Nanobody substitutions against a Pollicipes pollicipes sodium/calcium exchanger regulatory protein 1-like target

Target sequence, possibly one domain of the protein: MVDYNGSYTLVSSDNFDEFLKAMGASAVMRTAAQVGKPTIHVSVSGDHWKLRQTTKLSSTSMEFDVGVPRHLSAPGGASVTSVITKERDRLIEKRTGADKNPETVREFTSSQLKVTLKVDDVVCVRVFQKQ

Starting nanobody, numbered sequentially rather than by an antibody scheme: QVQLQESGGGLVQAGGSLRLSCAASGRISSNYNIGWFRQAPGKEREFVATVRWSTGAIVYADFVKGRFTLSRDNAKNMVYLQMNSLKPEDTAVYYCGAFILGFIDYGGPGEEYWGQGTQVTVSS

Computed backbone of the complex, before any changes:
């Protein structure tokens, strides 16, 4: 049984700049998002998950219950709905309500977290090593 | 909404120094990074130095190589860039920017706010 709890630090990133471009990020925001190697901190209690990603420039967190919709506000006032479901050791996040709605798959093993980001025709794969 | 006003630019000889100031006002949450970017004619705006408001952690671009020092005054919502050993290639419009990284796997798009910029010209 995989223990999801822990800290996972980025060890590879493929196509992330193209993903950010497809999401409409400015050159400045793309540069800032790629400063350093992020760490994802995972805390799970039953069906309740907390994910926190940190870099020197960012600390972003989210809490969710598996299968329960979350309602988020986007810049410009758009309402975004996010639902994260779980299939075995995979968290599948789908979003609706914005101009760009990425799909995110987070796949856990005993040693790694693989994050696949998709928007339009762009696929980005980022792998994090459990510390 | 964040408003930013730069000052301190000017003309300086190579090897000289300038100190840039940025006054930030409006809704400044602890989640912002505030700092300096520059844009030379025909180039994209590039990162120089920023501070994370919540932690005080500072990040410098590699080209700075210790020549520039970022500092802040939390009480006055001021951010400063001390630029020493200036070179002609440092010639650019320097912008104060405040931004939140919204998308790193967990959120919506980020926020960014910019001042009007201040010209720095370094003559050889």

The target offers a greasy helical surface at Val28, Met29, Ala32 and Ala33, beside a loop carrying Lys56 and Leu57. The binder's framework and CDR3 cover the helix, CDR1 and CDR2 meet the loop, and CDR3 reaches on to target Leu20, Gln53 and Arg95. All structures and binding effects here are a model's plausible estimates, not measurements. Each design is made from and compared with the incumbent, the best so far. Substituted residues are always the binder's, and the residues they contact are the target's.

The first design combines Arg52 to Asn, Ala57 to Lys and Phe103 to Leu. Arg52 hydrogen-bonds to the Leu57 backbone, Ala57 grazes Lys56, and Phe103 rests on Leu20. Computed binding goes down. Leu103 finds Phe16, but Asn52 and Lys57 make no lasting contact, so a looser hold on the target loop may contribute.

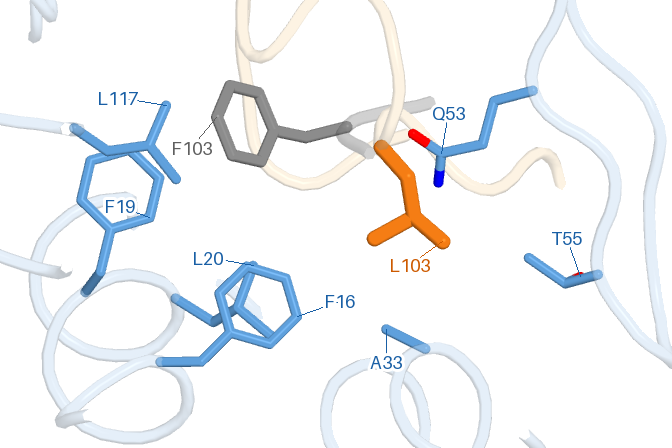
Phe103 to Leu near target Phe16 and Leu20, with the old side chain gray, the new one orange and target residues blue. Only one of the repeated predictions is pictured each time, with dashes for its possible hydrogen bonds; the description keeps to bonds found in a majority of the models.

Asp105 to Arg changes a residue with no stable partner. Computed binding falls. The binder shifts, and Arg105 bonds to Arg95 through its backbone. A positive charge may be unwelcome near that target arginine.

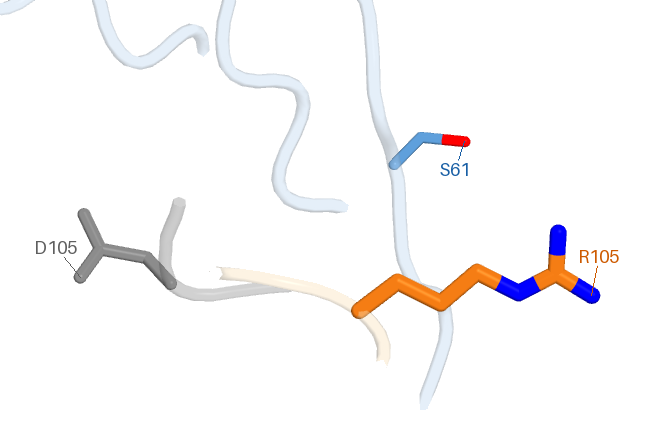
Asp105 to Arg near target Ser61, with the old binder laid onto the new pose.

Next come Phe99 to Gly, Ile100 to Leu and Ile104 to Arg. Phe99 covers Met29 and Ala32, Ile100 brushes Met29, and the Ile104 backbone bonds to Gln53. Computed binding drops sharply, and the model cannot place the binder reliably. Stripping the ring from the greasy helix is a plausible cause, though not an isolated one.

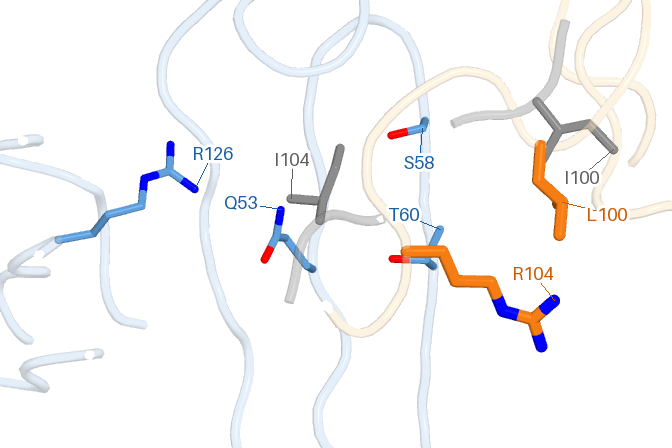
Ile104 to Arg and Ile100 to Leu, with target Gln53, Ser58, Thr60 and Arg126.

Another design joins Phe103 to Tyr, Pro109 to Asp and Glu112 to Tyr. Phe103 touches Leu20, Pro109 touches Pro75, and Glu112 hydrogen-bonds to Ser26 while lying against Met29. Computed binding goes far down, with no trustworthy pose to interpret. Losing the Ser26 bond is one candidate.

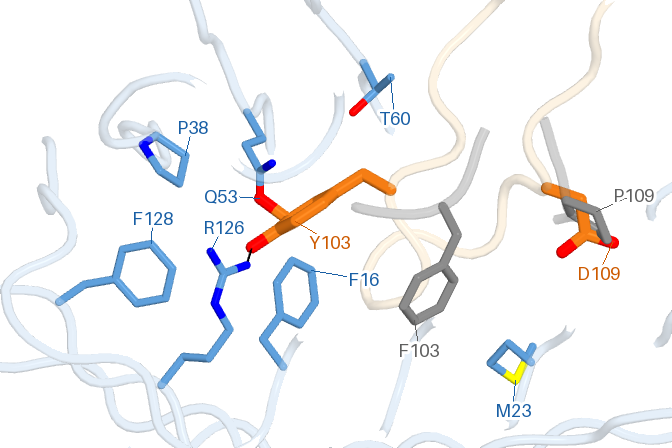
Phe103 to Tyr and Pro109 to Asp, with target Phe16, Met23 and Gln53.

Val59 to Met lengthens a side chain resting on Lys56 and Leu57. Computed binding goes down. Met59 keeps both and adds Val35, but binder Arg52 moves its hydrogen bond to Ser58, and CDR3 leaves Leu20 and Pro75. The extra length may disturb the wider fit.

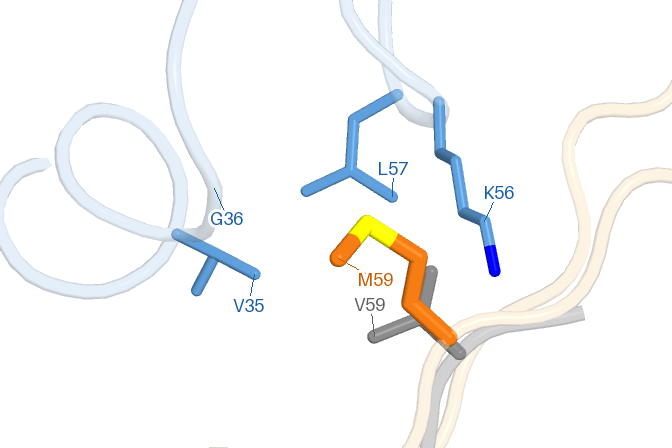
Val59 to Met beside target Val35, Lys56 and Leu57.

Arg52 to His, Phe103 to Ala and Ile104 to His alter the residues meeting Leu57, Leu20 and Gln53, respectively. Computed binding holds about level, and the incumbent stays. His52 lies on Leu57, His104 lies on Gln53, and Ala103 skims Thr60, while binder Asp105 gains a salt bridge to Arg106. The original hydrogen bonds and Leu20 contact appear replaceable.

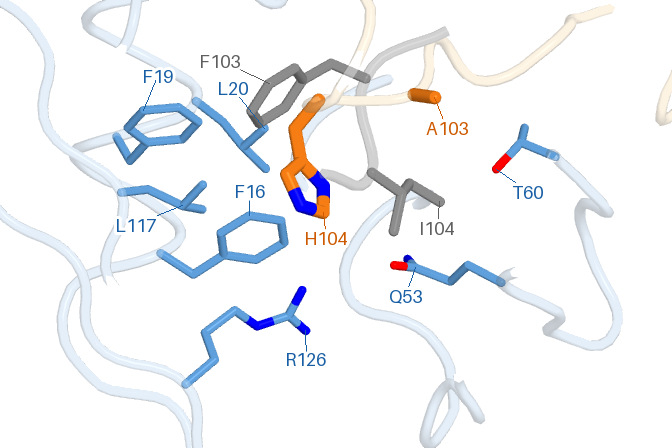
Ile104 to His and Phe103 to Ala, with target Leu20, Gln53 and Thr60.

Val59 to Thr, Phe103 to Asp and Ile104 to Leu change contacts with the Lys56 loop, Leu20 and Gln53. Computed binding declines. Asp103 pairs with Arg95 and Leu104 adds packing on Leu51 and Ser61, but Thr59 loses Lys56. Binder Asp105, though bridging to Arg106, also nears Glu93, and that repulsion may offset the gains.

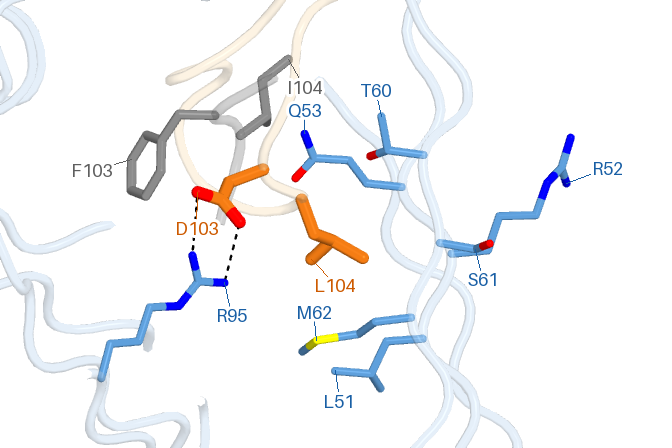
Ile104 to Leu and Phe103 to Asp, with target Leu51, Gln53 and Arg95.

Arg52 to Asn returns with Phe103 to Ile and Gly108 to Leu. Arg52 holds Leu57 and Ser58, Phe103 meets Leu20, and Gly108 has no regular contact. Computed binding is essentially unchanged. Asn52 only grazes the loop, Ile103 has no settled partner, and Leu108 brushes Ala74 and Arg95. Asn52 is therefore tolerable in some company.

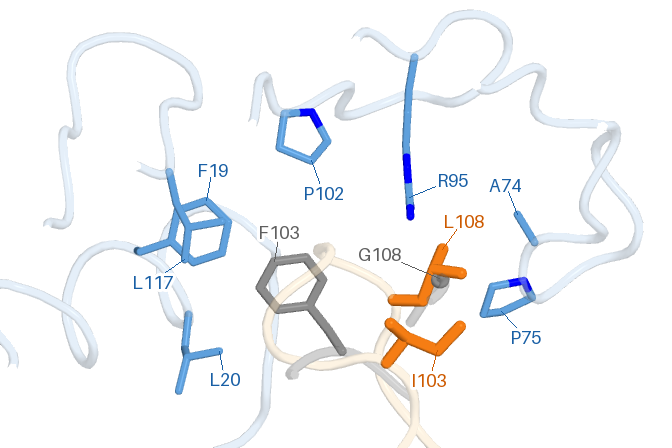
Phe103 to Ile and Gly108 to Leu, with target Leu20, Ala74 and Arg95.

Leu101 to Ala comes with Gly110 to Ile and Glu112 to Ser. Leu101 spans Met29, Ala32, Ala33, Leu57 and Ser58, Gly110 skims Met29, and Glu112 holds Ser26 and Met29. Computed binding goes down steeply. The pose moves, and although Ile110 settles on Met29, Ala101 and Ser112 hardly reach the target. Shortening both probably removes the support between helix and loop along with the Ser26 anchor.

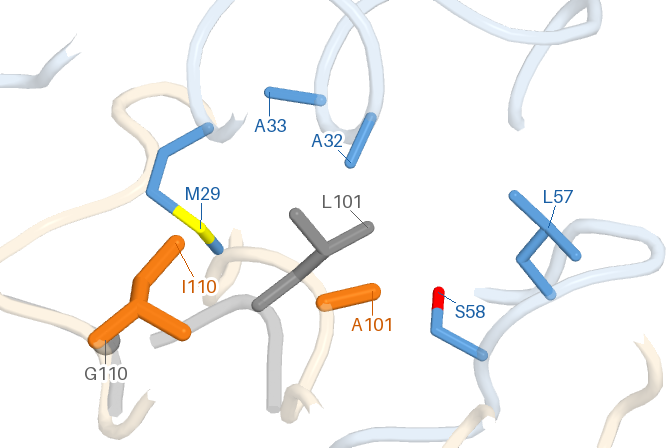
Leu101 to Ala and Gly110 to Ile, with target Met29, Ala32, Ala33 and Leu57.

The next substitutions are Asn33 to Arg, Ala57 to Glu and Phe103 to Val. Asn33 bonds to the Leu57 backbone, Ala57 brushes Lys56, and Phe103 meets Leu20. Computed binding is lower. Arg33 touches Leu57 without the bond, binder Arg52 leaves the loop, and Glu57 and Val103 make only glancing contacts. New salt bridges from binder Asp62 to Lys56 and Asp105 to Arg106 apparently cannot cover the losses.

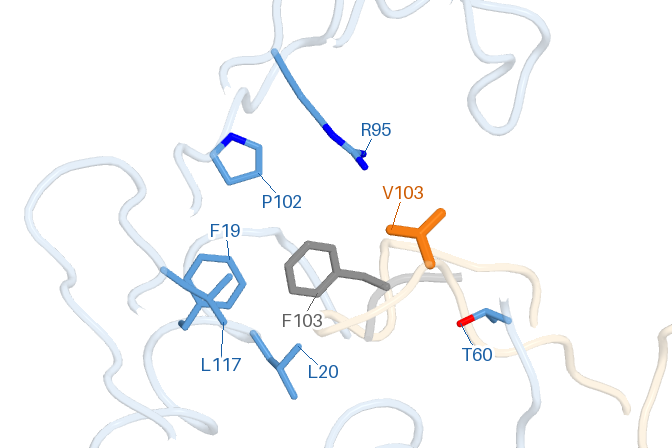
Phe103 to Val, with target Phe19, Leu20 and Arg95.

Arg52 to Ser, Gly107 to Glu and Gly110 to Ser replace a partner of Leu57 and two glycines that graze Arg95 and Met29. Computed binding goes down. The binder shifts, and all the new side chains stay marginal, with no salt bridge from Glu107. The glycines may have allowed a CDR3 shape that is now harder to adopt.

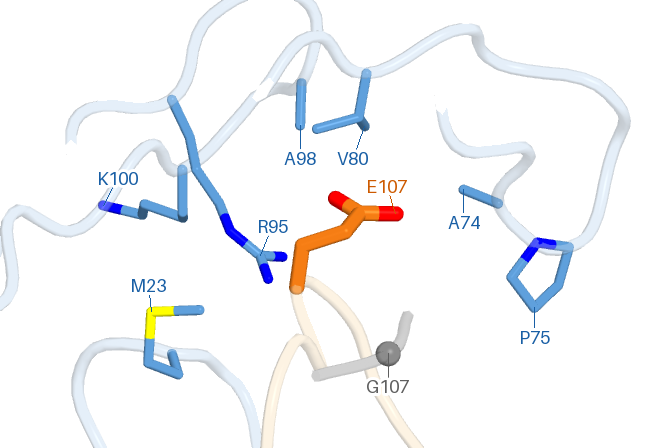
Gly107 to Glu near target Pro75 and Arg95, with the old binder laid onto the new pose.

Thr50 to Tyr enlarges a residue just reaching Leu57. Computed binding decreases. Tyr50 packs against Leu57 while binder Pro109 leaves Pro75, which does not clearly explain the result.

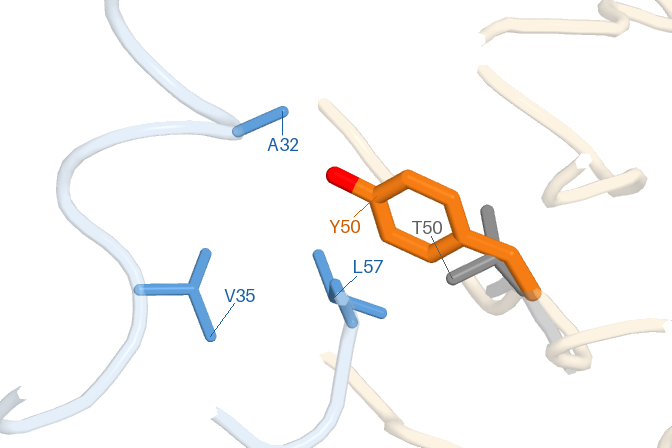
Thr50 to Tyr beside target Ala32, Val35 and Leu57.

Pro109 to Asp, alone this time, replaces the residue lying on Pro75. Computed binding scarcely moves. Asp109 has no steady partner, binder Phe103 trades Leu20 for Gln53, and binder Asp105 pairs with Arg106. The Pro75 contact seems dispensable, so the earlier collapse involving Asp109 probably required its companions.

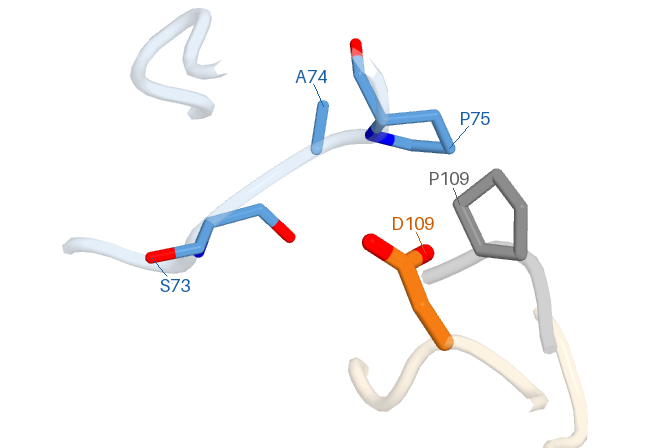
Pro109 to Asp beside target Ser73, Ala74 and Pro75.

Tyr106 to Gly removes the ring from a residue whose backbone bonds to Arg95. Computed binding goes up, and this design becomes the incumbent. Gly106 only skims Met23, Arg95, Pro102 and Leu117, while binder Phe103 gains Gly24. Less bulk and more backbone freedom may let CDR3 settle better.

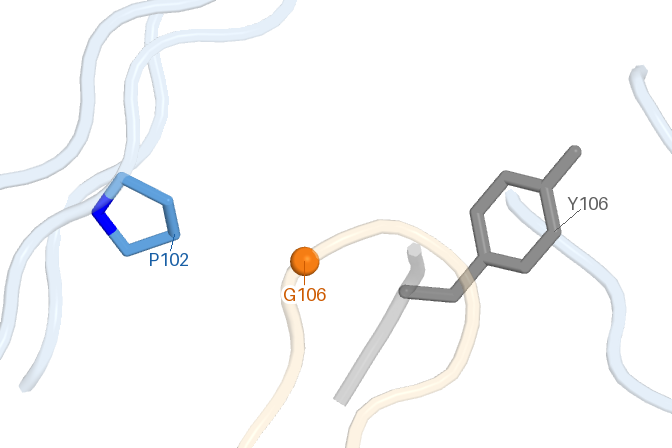
Tyr106 to Gly near target Pro102, with the old binder laid onto the new pose.

With Gly106 carried forward, a design adds Asn33 to His, Ala57 to Pro and Ile104 to Ser. Asn33 bonds to Leu57, Ala57 grazes Lys56, and Ile104 now packs on Gln53. Computed binding falls a long way. His33 keeps the bond and Ser104 bonds to Gln53 and Arg126, but the pose shifts and binder Arg52 lets go of the loop. Pro57, itself without a stable contact, might distort CDR2, though the causes cannot be separated.

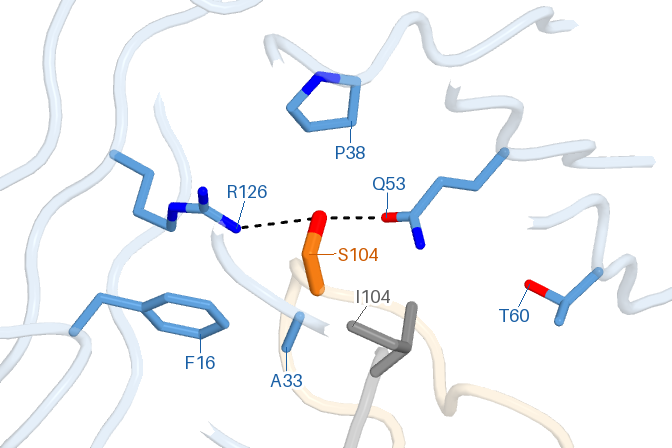
Ile104 to Ser, with target Gln53, Thr60 and Arg126.

Gly108 to Leu, on its own, adds a side chain where there is no persistent contact. Computed binding stays about the same, and the substitution is not kept. Leu108 lies against Arg95 and binder Leu101 gains a backbone bond to Thr60, but binder Phe103 leaves Met23, Gly24 and Ala25. Gains and losses seem to cancel.

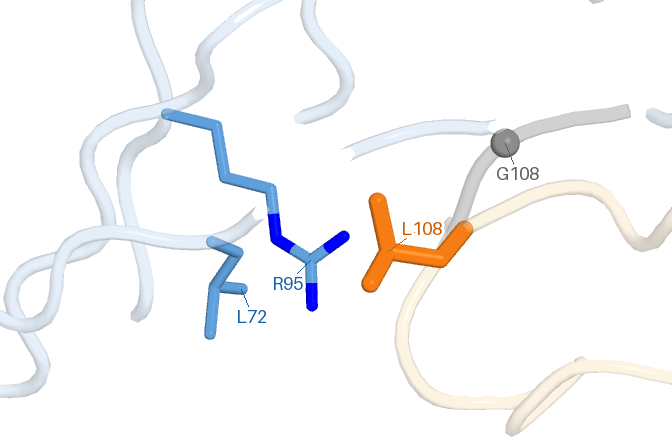
Gly108 to Leu beside target Leu72 and Arg95.

Phe99 to Tyr, Gly102 to Glu and Phe103 to Tyr come together. In the incumbent, Phe99 touches Ala32 and Leu57, Gly102 grazes Met29, and Phe103 spreads over Leu20, Met23, Gly24, Ala25 and Met29. Computed binding goes up, and all three are kept. Tyr99 covers Met29 and Ala32, Tyr103 moves to Pro75, and Glu102 lies along Ser58 and Thr60, bonding to the Ser59 backbone. Binder Phe37, Phe47 and Thr50 gain packing on Ala32, Val35 and Leu57, respectively. A new hold on the strand and closer framework packing may explain the rise, but no single substitution can be credited.

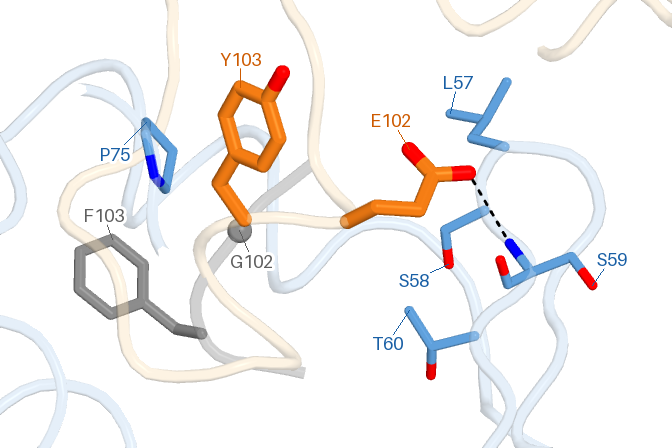
Phe103 to Tyr and Gly102 to Glu, with target Ser58, Ser59, Thr60 and Pro75 and the old binder laid onto the new pose.

That design is the overall best, carrying Tyr99, Glu102, Tyr103 and Gly106. Its computed binding is far above the start, and its predicted interface is confident.

Final sequence: QVQLQESGGGLVQAGGSLRLSCAASGRISSNYNIGWFRQAPGKEREFVATVRWSTGAIVYADFVKGRFTLSRDNAKNMVYLQMNSLKPEDTAVYYCGAYILEYIDGGGPGEEYWGQGTQVTVSS

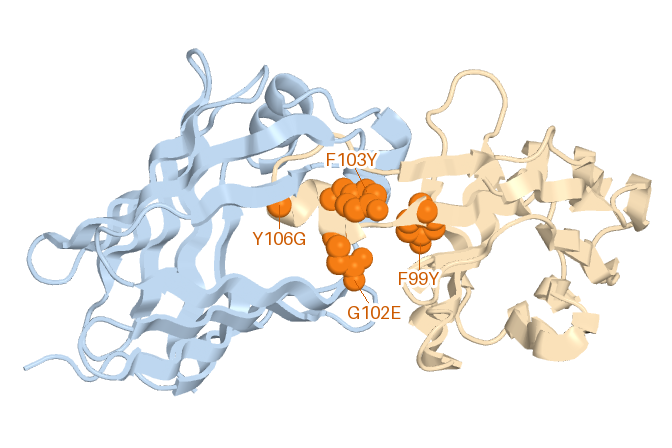
The final complex, with the target pale blue, the binder pale orange and side chains that differ from the start as orange spheres.

The predictions favor hydrophobic cover of the target helix from Val28 to Ala33, supplied by binder Phe37, Trp114, an aromatic at 99, Leu101 and Ile104, with Glu112 bonding to target Ser26. At target Leu57 they favor binder Asn33 as a backbone partner and compact residues at 50 and 59, while Arg52 is sometimes replaceable. Within CDR3 they favor glycine at 106 and, as a set, Tyr99, Glu102 and Tyr103. Binder positions 108 and 109 look tolerant, and contact with target Leu20 looks optional. They disfavor Arg105, Tyr50 and Met59 individually, and combinations that shrink 99 or 101 or replace Glu112. Added contacts or salt bridges alone are a poor guide to computed binding here.